User: The target is a winged helix-turn-helix transcriptional regulator from Bacillota.

Target sequence: MRIGTEKRRRKFGEGTEKNRHIELNDTQKRILNFLSDDPNLSAVRLAEQLGISSRNVEKNIKKLKEYGILIRHGSPKNGYWEIVVEN

Starting nanobody, numbered sequentially like the target: QVQLVESGGGSAQPGGSLRLSCAVSGSTYPIYMMGWFRQAPGKQRELVARIIGPRGIINYADSVKGRFTISRDNGWNTVYLQSNSLKPEDSAVYYCNVLEDGPDAFRTYNYWGQGTQVTVSS

In silico complex, binder last:
């Protein structure tokens, strides 16, 4: 098998991967649900809602940003989260 | 600190192609998103295409799907927009947009290029 990877570091000159399937853990799914309802929630408020530490919230948000699912708009205090849907 | 330099704009005939480039320099933190927005006279700036995160999740505006292709180099130093099958409705100033992923989860720094004109004859 290999077609697309028949020698294939980069097909078609692009710098992006194809066929990205991301499995979210339960905490990450819950974060997305809360942010969908209130995109202005802080790490502290999310931690309260989830029953976990603020550090754990930030770690999972970093992962969600890394996955490309979350974009932070505005300031750390007065900004909001956009949940990105792949299209 | 971060500097964006767009190139590749200009005039095209309907059905033609242009390739836009945006060179990014001076970042302190990892680049997190690269994209293109456009603004025609009297209209709001709209997303054209963007690449988000190291895995490169890609969004396109519905109006350009199948015609435009966004890509970047491995080092996050340059983003490209291959704009095929151009229409007069694609005429606009095209802006490069970049987000730096700052030192913590809630910090993201936003940068805009100065814009490059794309004109497709009617």
């Amino acid at each position: 098998m290999r077609i697309g990877t028949e020698k294939r570091r980069r097909k078609f000159g692009e710098g992006t991967e194809k066929n990205r399937h991301i499995e979210l853990n339960d905490t990450q799914k819950r974060i997305l649900n809360f942010l969908s309802d209130d995109p202005n929630l802080s790490a502290v408020r999310l931690a309260e809602q989830l029953g976990i530490s603020s550090r754990n919230v930030e770690k999972n948000i970093k992962k969600l940003k890394e996955y490309g699912i979350l974009i932070r708009h505005g300031s750390p205090k007065n900004g909001y989260w956009e949940i990105v849907v792949e299209n | 600190q971060v500097q964006l330099v767009e190139s590749g704009g200009g005039s095209a005939q309907p059905g033609g192609s242009l390739r836009l480039s945006c060179a990014v320099s001076g970042s302190t933190y990892p680049i997190y998103m690269m994209g293109w927005f456009r603004q025609a006279p009297g209209k709001q700036r709209e997303l054209v295409a963007r690449i988000i995160g190291p895995r490169g999740i890609i969004n396109y505006a519905d109006s350009v799907k199948g015609r435009f292709t966004i890509s970047r180099d491995n080092g996050w130093n340059t983003v490209y927009l291959q704009s095929n099958s151009l229409k007069p409705e694609d005429s606009a100033v095209y802006y490069c947009n970049v987000l730096e992923d700052g030192p913590d989860a809630f910090r993201t720094y936003n940068y805009w290029g100065q814009g490059t004109q794309v004109t497709v004859s009617s």

Expert: All structures and binding effects discussed here are computer predictions, not measurements.

User: What happens in the first round, with Y32T in CDR1 and R55Y in CDR2?

Expert: The pair is predicted to be tolerated, and the starting nanobody remains the working design. T32 loses the tyrosine's contacts with target K65, L70 and I71, while Y55 trades a hydrogen bond to target R20 for packing against R20 and Y67. Gains may offset losses.

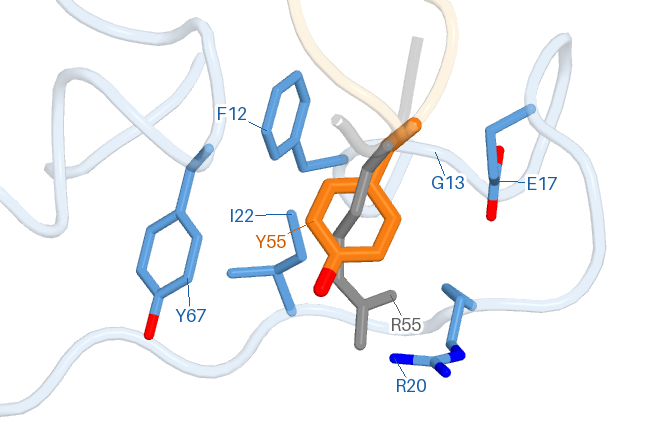
R55Y near target R20, I22 and Y67, with the old side chain gray, the new one orange and target residues blue. In every panel, a dashed line is a polar contact in that particular model; the discussion ignores those that don't recur across predictions.

User: What about I57T in CDR2 with R107E in CDR3?

Expert: The ranking barely moves, so neither is kept. T57 still touches target G68 and E86, adding hydrogen bonds to the Y67 and G68 backbones. Binder position 107 rests against target P76 with either charge.

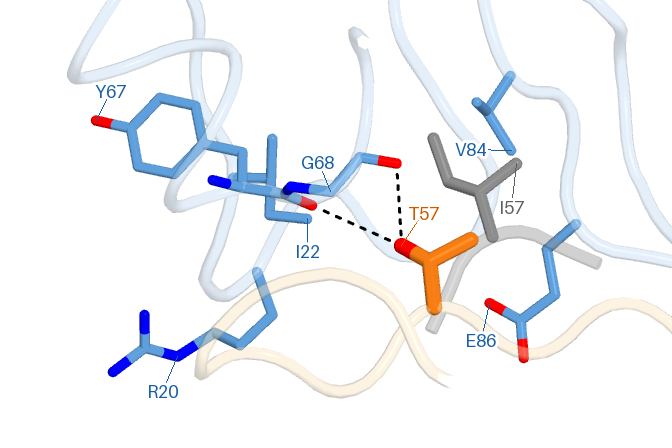
I57T beside target Y67, G68 and E86.

User: And G53Y with N59Y, both in CDR2?

Expert: This ranks far lower. Y59 touches target N87 but loses the hydrogen bond to the V85 backbone, and Y53, like the glycine, only grazes the target. The nanobody shifts, perhaps to accommodate the rings.

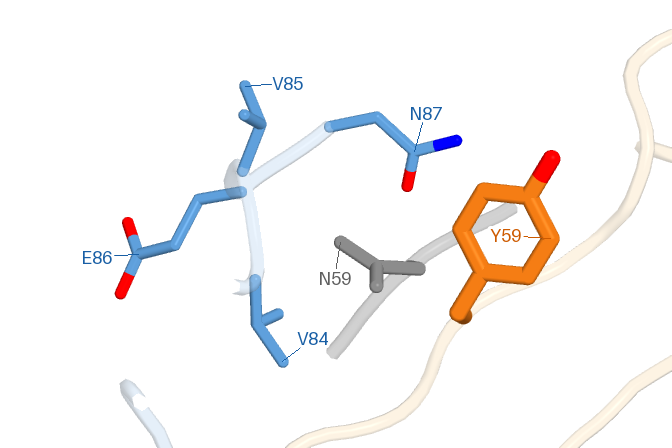
N59Y beside target V85 and N87.

User: How do I52N in CDR2 and A105W in CDR3 fare?

Expert: They are predicted to be severely damaging. W105 reaches target A43 and W81, but N52 gives up target G68 and I71, retaining only V84. Lost hydrophobic packing or the tryptophan's bulk could be responsible.

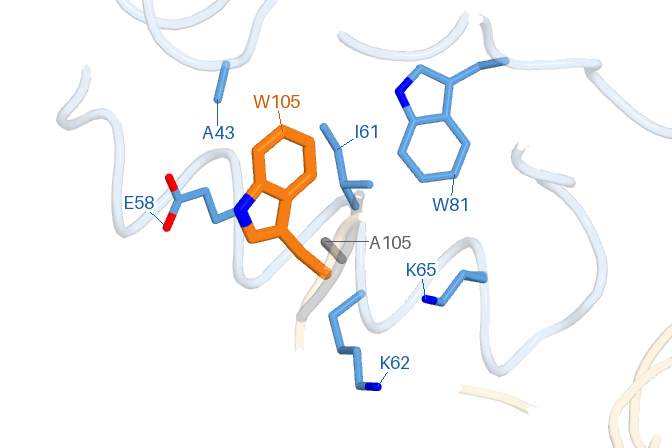
A105W among target A43, E58, I61 and W81.

User: What if N59Y comes with D101I in CDR3?

Expert: The design ranks much lower, with no reliable binding arrangement predicted. Isoleucine cannot form D101's salt bridges to target K62 and K65, which may compound the loss of the binder's N59.

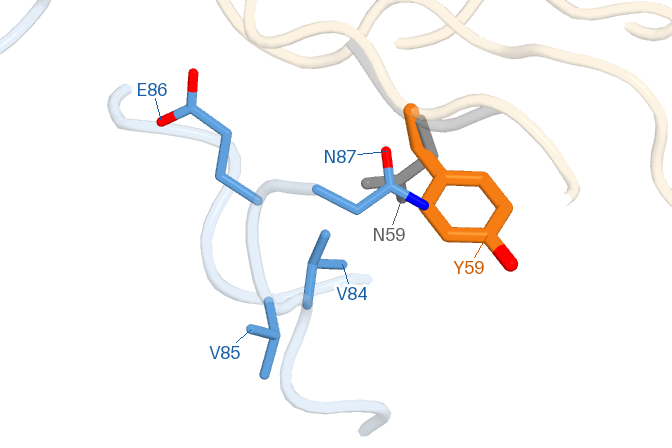
N59Y laid onto the earlier pose, near target V85 and N87.

User: What do Y29F in CDR1 and T108S in CDR3 do?

Expert: They rank higher and enter the working design. T108 hydrogen-bonds to target K65, whereas S108 bonds to the target backbone at R72 and G74. Neither residue at binder position 29 makes lasting contact, so serine is the likelier contributor, though it is not tested alone.

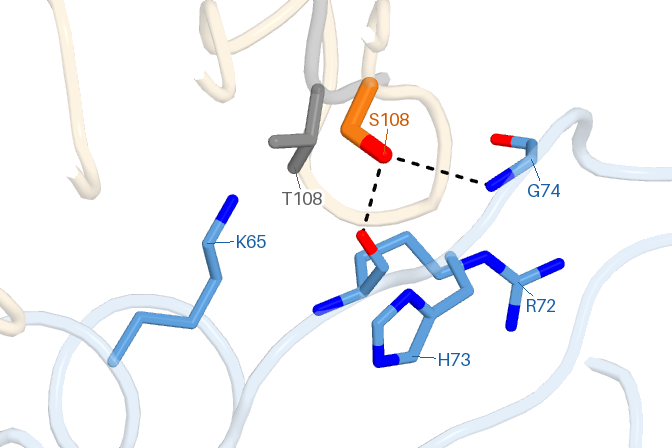
T108S near target K65, R72 and G74.

User: How about I57V with R107E?

Expert: The pair ranks level with the working design and is not adopted. The shorter V57 loses target R20 but keeps G68 and E86, and E107 still meets target P76.

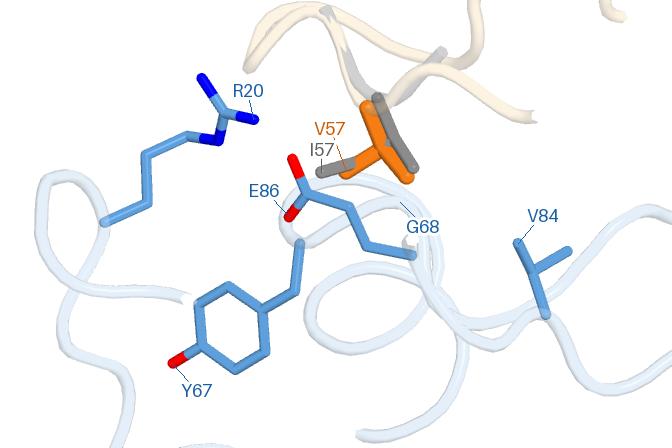
I57V near target R20, G68 and E86.

User: And F106V alone, in CDR3?

Expert: This substitution is predicted to be highly damaging. F106 nestles among target S42, A43, E58, I61, R72, P76 and W81, of which valine reaches only P76 and W81. The pose changes and binder S108 loses its bonds to target G74, suggesting that the ring anchors the loop.

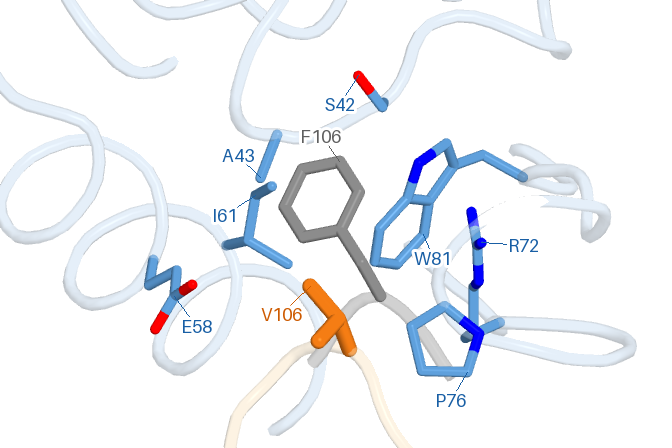
F106V among target A43, I61, P76 and W81.

User: What about its neighbor, A105G?

Expert: It ranks far lower. Alanine only brushes the target, yet with glycine the nanobody moves and its F106 loses target S42 and R72. Extra backbone flexibility may unsettle the ring.

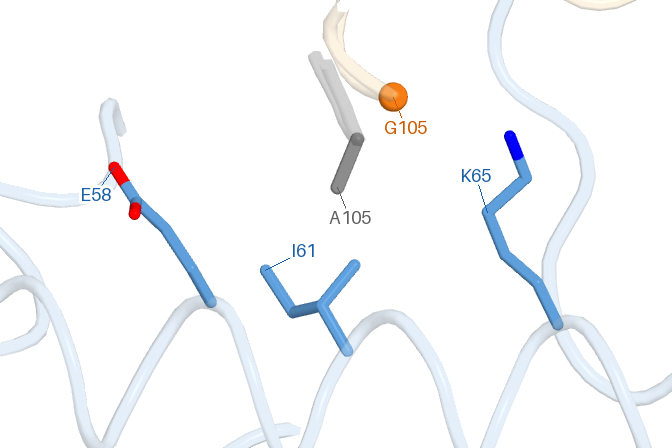
A105G near target E58, I61 and K65.

User: How does I52M with D101Q compare?

Expert: The prediction is strongly damaging. M52 keeps isoleucine's packing partners, but Q101 merely touches target K65 where aspartate forms a salt bridge. Binder Y32 also loses hydrogen bonds to the target backbone. The missing charge is a plausible cause, though not an isolated one.

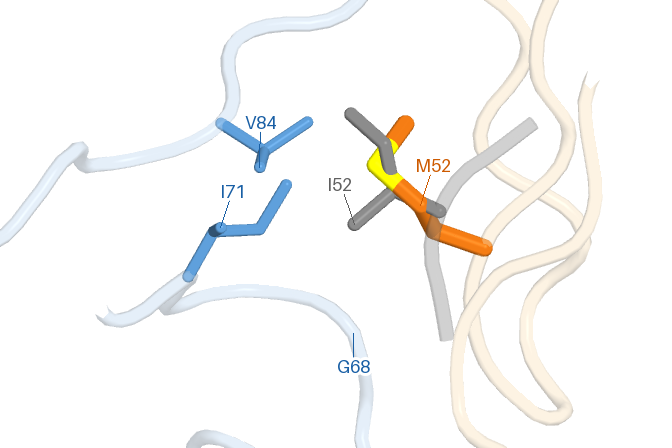
I52M against target G68, I71 and V84.

User: What comes of I57V with A105P?

Expert: The pair is predicted to be advantageous, and both are carried forward. P105 replaces alanine's glancing contacts with packing against target K62 and a backbone hydrogen bond to target K65. V57 again loses target R20. Since I57V earlier appears in a neutral pair, proline stiffening the loop is the likelier explanation.

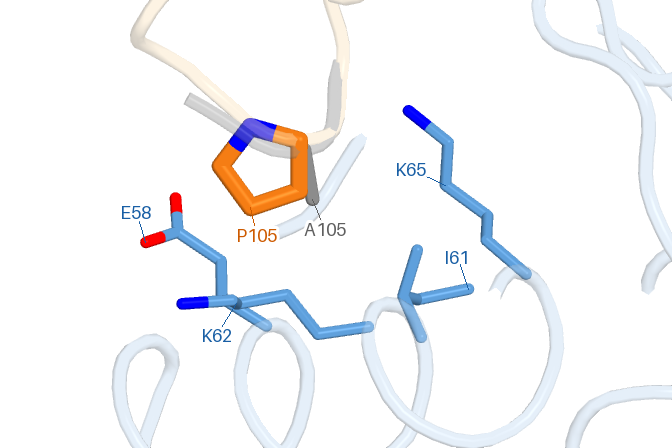
A105P beside target K62 and K65.

User: And I52S with N59D?

Expert: Together they rank much lower. S52 exchanges packing against target G68, I71 and V84 for a hydrogen bond to the G68 backbone, while D59 bonds to target N87 instead of V85. Polar contacts seem a poor replacement for that packing.

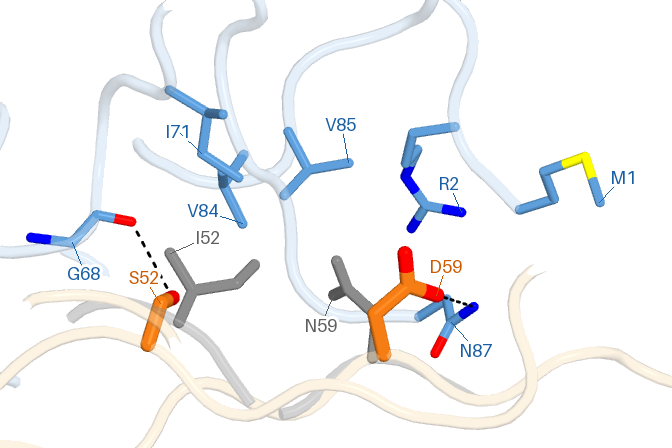
I52S and N59D near target G68, I71, V85 and N87.

User: What about I52F with P105G?

Expert: This round ranks far below the working design. In a shifted pose, F52 gains target Y67 but loses V84, and G105 no longer touches target K62. Both the larger ring and a looser loop may contribute.

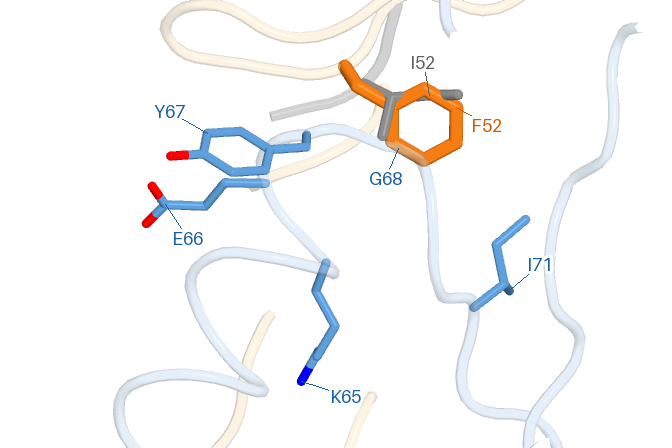
I52F near target Y67, G68 and I71, with the old binder laid onto the new pose.

User: What does P54L do in CDR2?

Expert: It ranks higher and joins the working design. Proline leans on target E66, whereas leucine, in an altered pose, reaches target I3, I22 and Y67 and makes a backbone hydrogen bond with E66. Leucine offers both a longer hydrophobic side chain and the backbone NH that proline lacks, which may explain the gain.

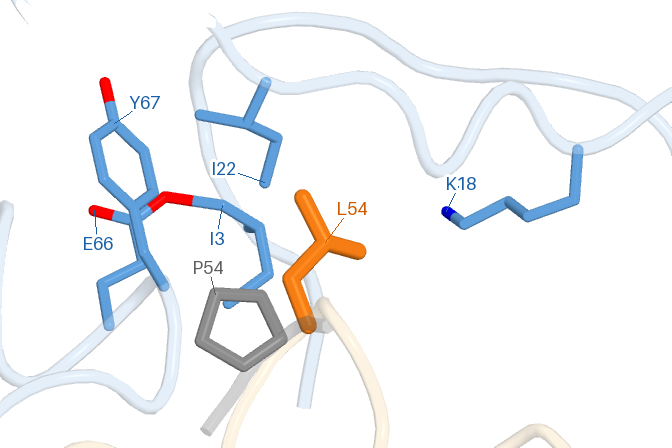
P54L near target I3, I22, E66 and Y67, with the old binder laid onto the new pose.

User: How do I52Q and F106Y fare?

Expert: They rank lower. Y106 keeps most of the ring's contacts and adds hydrogen bonds to target L41, A43 and W81, but Q52 loses target V84. Binder Y32 and S108 also lose their bonds to target R72. Either substitution could be responsible.

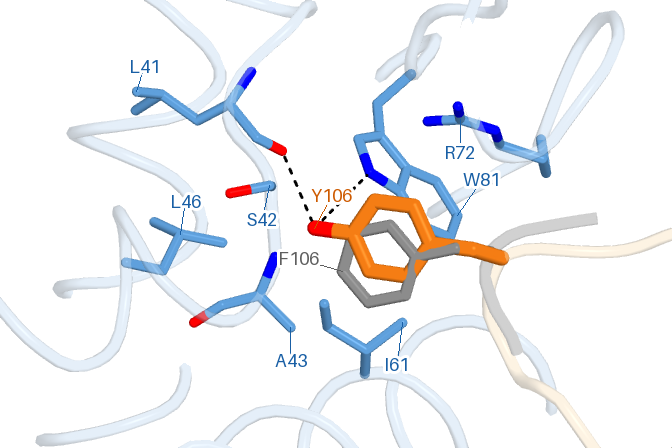
F106Y among target L41, A43 and W81.

User: And P30I in CDR1 with P105G?

Expert: This is predicted to be very damaging. I30 makes a new contact with target E66, but G105 loses proline's packing against target E58 and K62. The pose shifts and binder F106 parts from target R72, again consistent with an overly flexible loop.

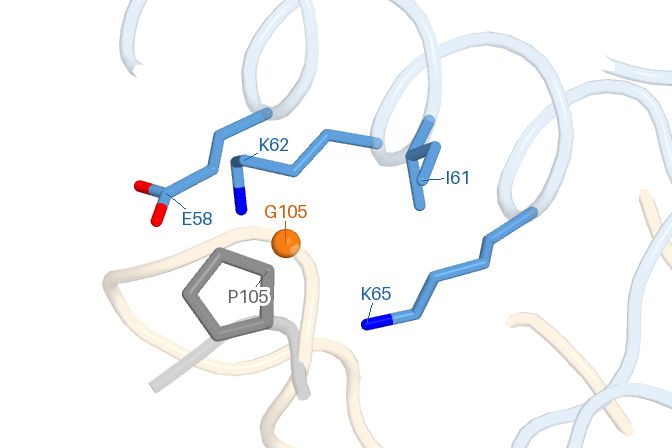
P105G near target E58, K62 and K65.

User: What happens with G53A and D101S?

Expert: The design ranks much lower. S101 has a backbone hydrogen bond to target K65 in place of salt bridges to K62 and K65, and A53 loses glycine's light contacts as the nanobody moves. Lost charge, a disturbed CDR2 turn or both may be the cause.

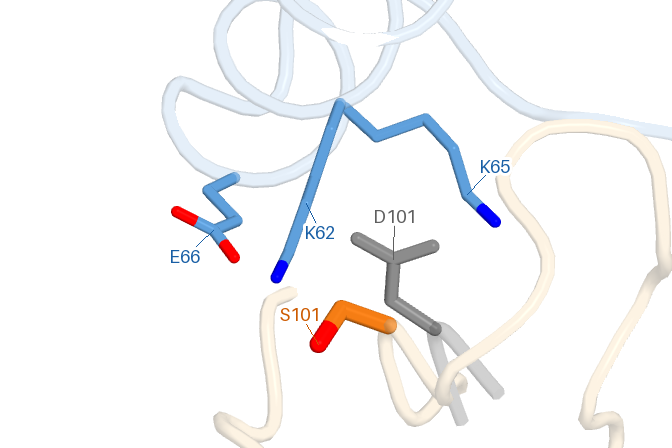
D101S near target K62, K65 and E66.

User: What about L54H with F106E?

Expert: Heavy damage is predicted, along with a shifted pose. H54 keeps the backbone bond to target E66 but loses leucine's hydrophobic contacts. E106 retains some of the ring's contacts yet brings a negative charge near target E58, which probably repels it.

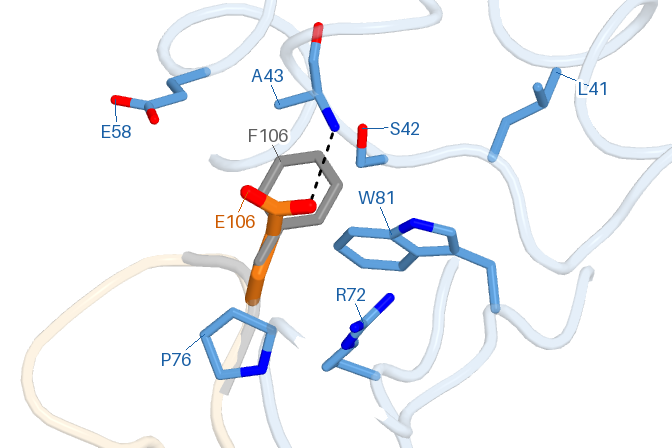
F106E among target A43, E58, R72 and W81.

User: Which design is best overall?

Expert: The working design carrying Y29F, P54L, I57V, A105P and T108S ranks far higher than the start, and its interface is confidently predicted.

Its sequence is: QVQLVESGGGSAQPGGSLRLSCAVSGSTFPIYMMGWFRQAPGKQRELVARIIGLRGVINYADSVKGRFTISRDNGWNTVYLQSNSLKPEDSAVYYCNVLEDGPDPFRSYNYWGQGTQVTVSS

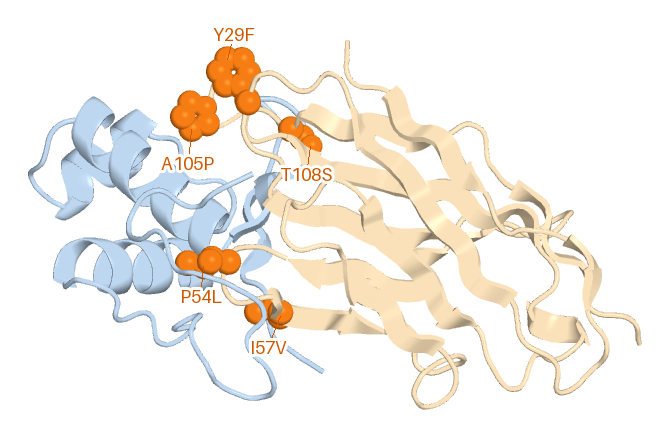
The final complex, with the target pale blue, the binder pale orange and the changed side chains as orange spheres.

User: What does this target want from a binder?

Expert: In CDR3, the predictions favor phenylalanine at 106, filling the pocket around target A43, I61, P76 and W81. Substitutions made in pairs also point to a rigid proline at 105, a small hydrogen-bonding serine at 108 along the target's R72 to G74 backbone, and an acidic residue at 101 facing target K62 and K65.

In CDR2, they favor leucine at 54 against target I3, I22 and Y67. Binder I52, G53 and N59 look worth keeping, since every replacement ranks lower, though always alongside another substitution. Binder positions 57 and 107 appear more permissive.

The clearest things to avoid are valine at 106 and glycine at 105, each predicted to be highly damaging alone. With less certainty, the predictions also discourage an acid near target E58, removing the charge at binder position 101, and giving up hydrophobic packing at 52 or 54.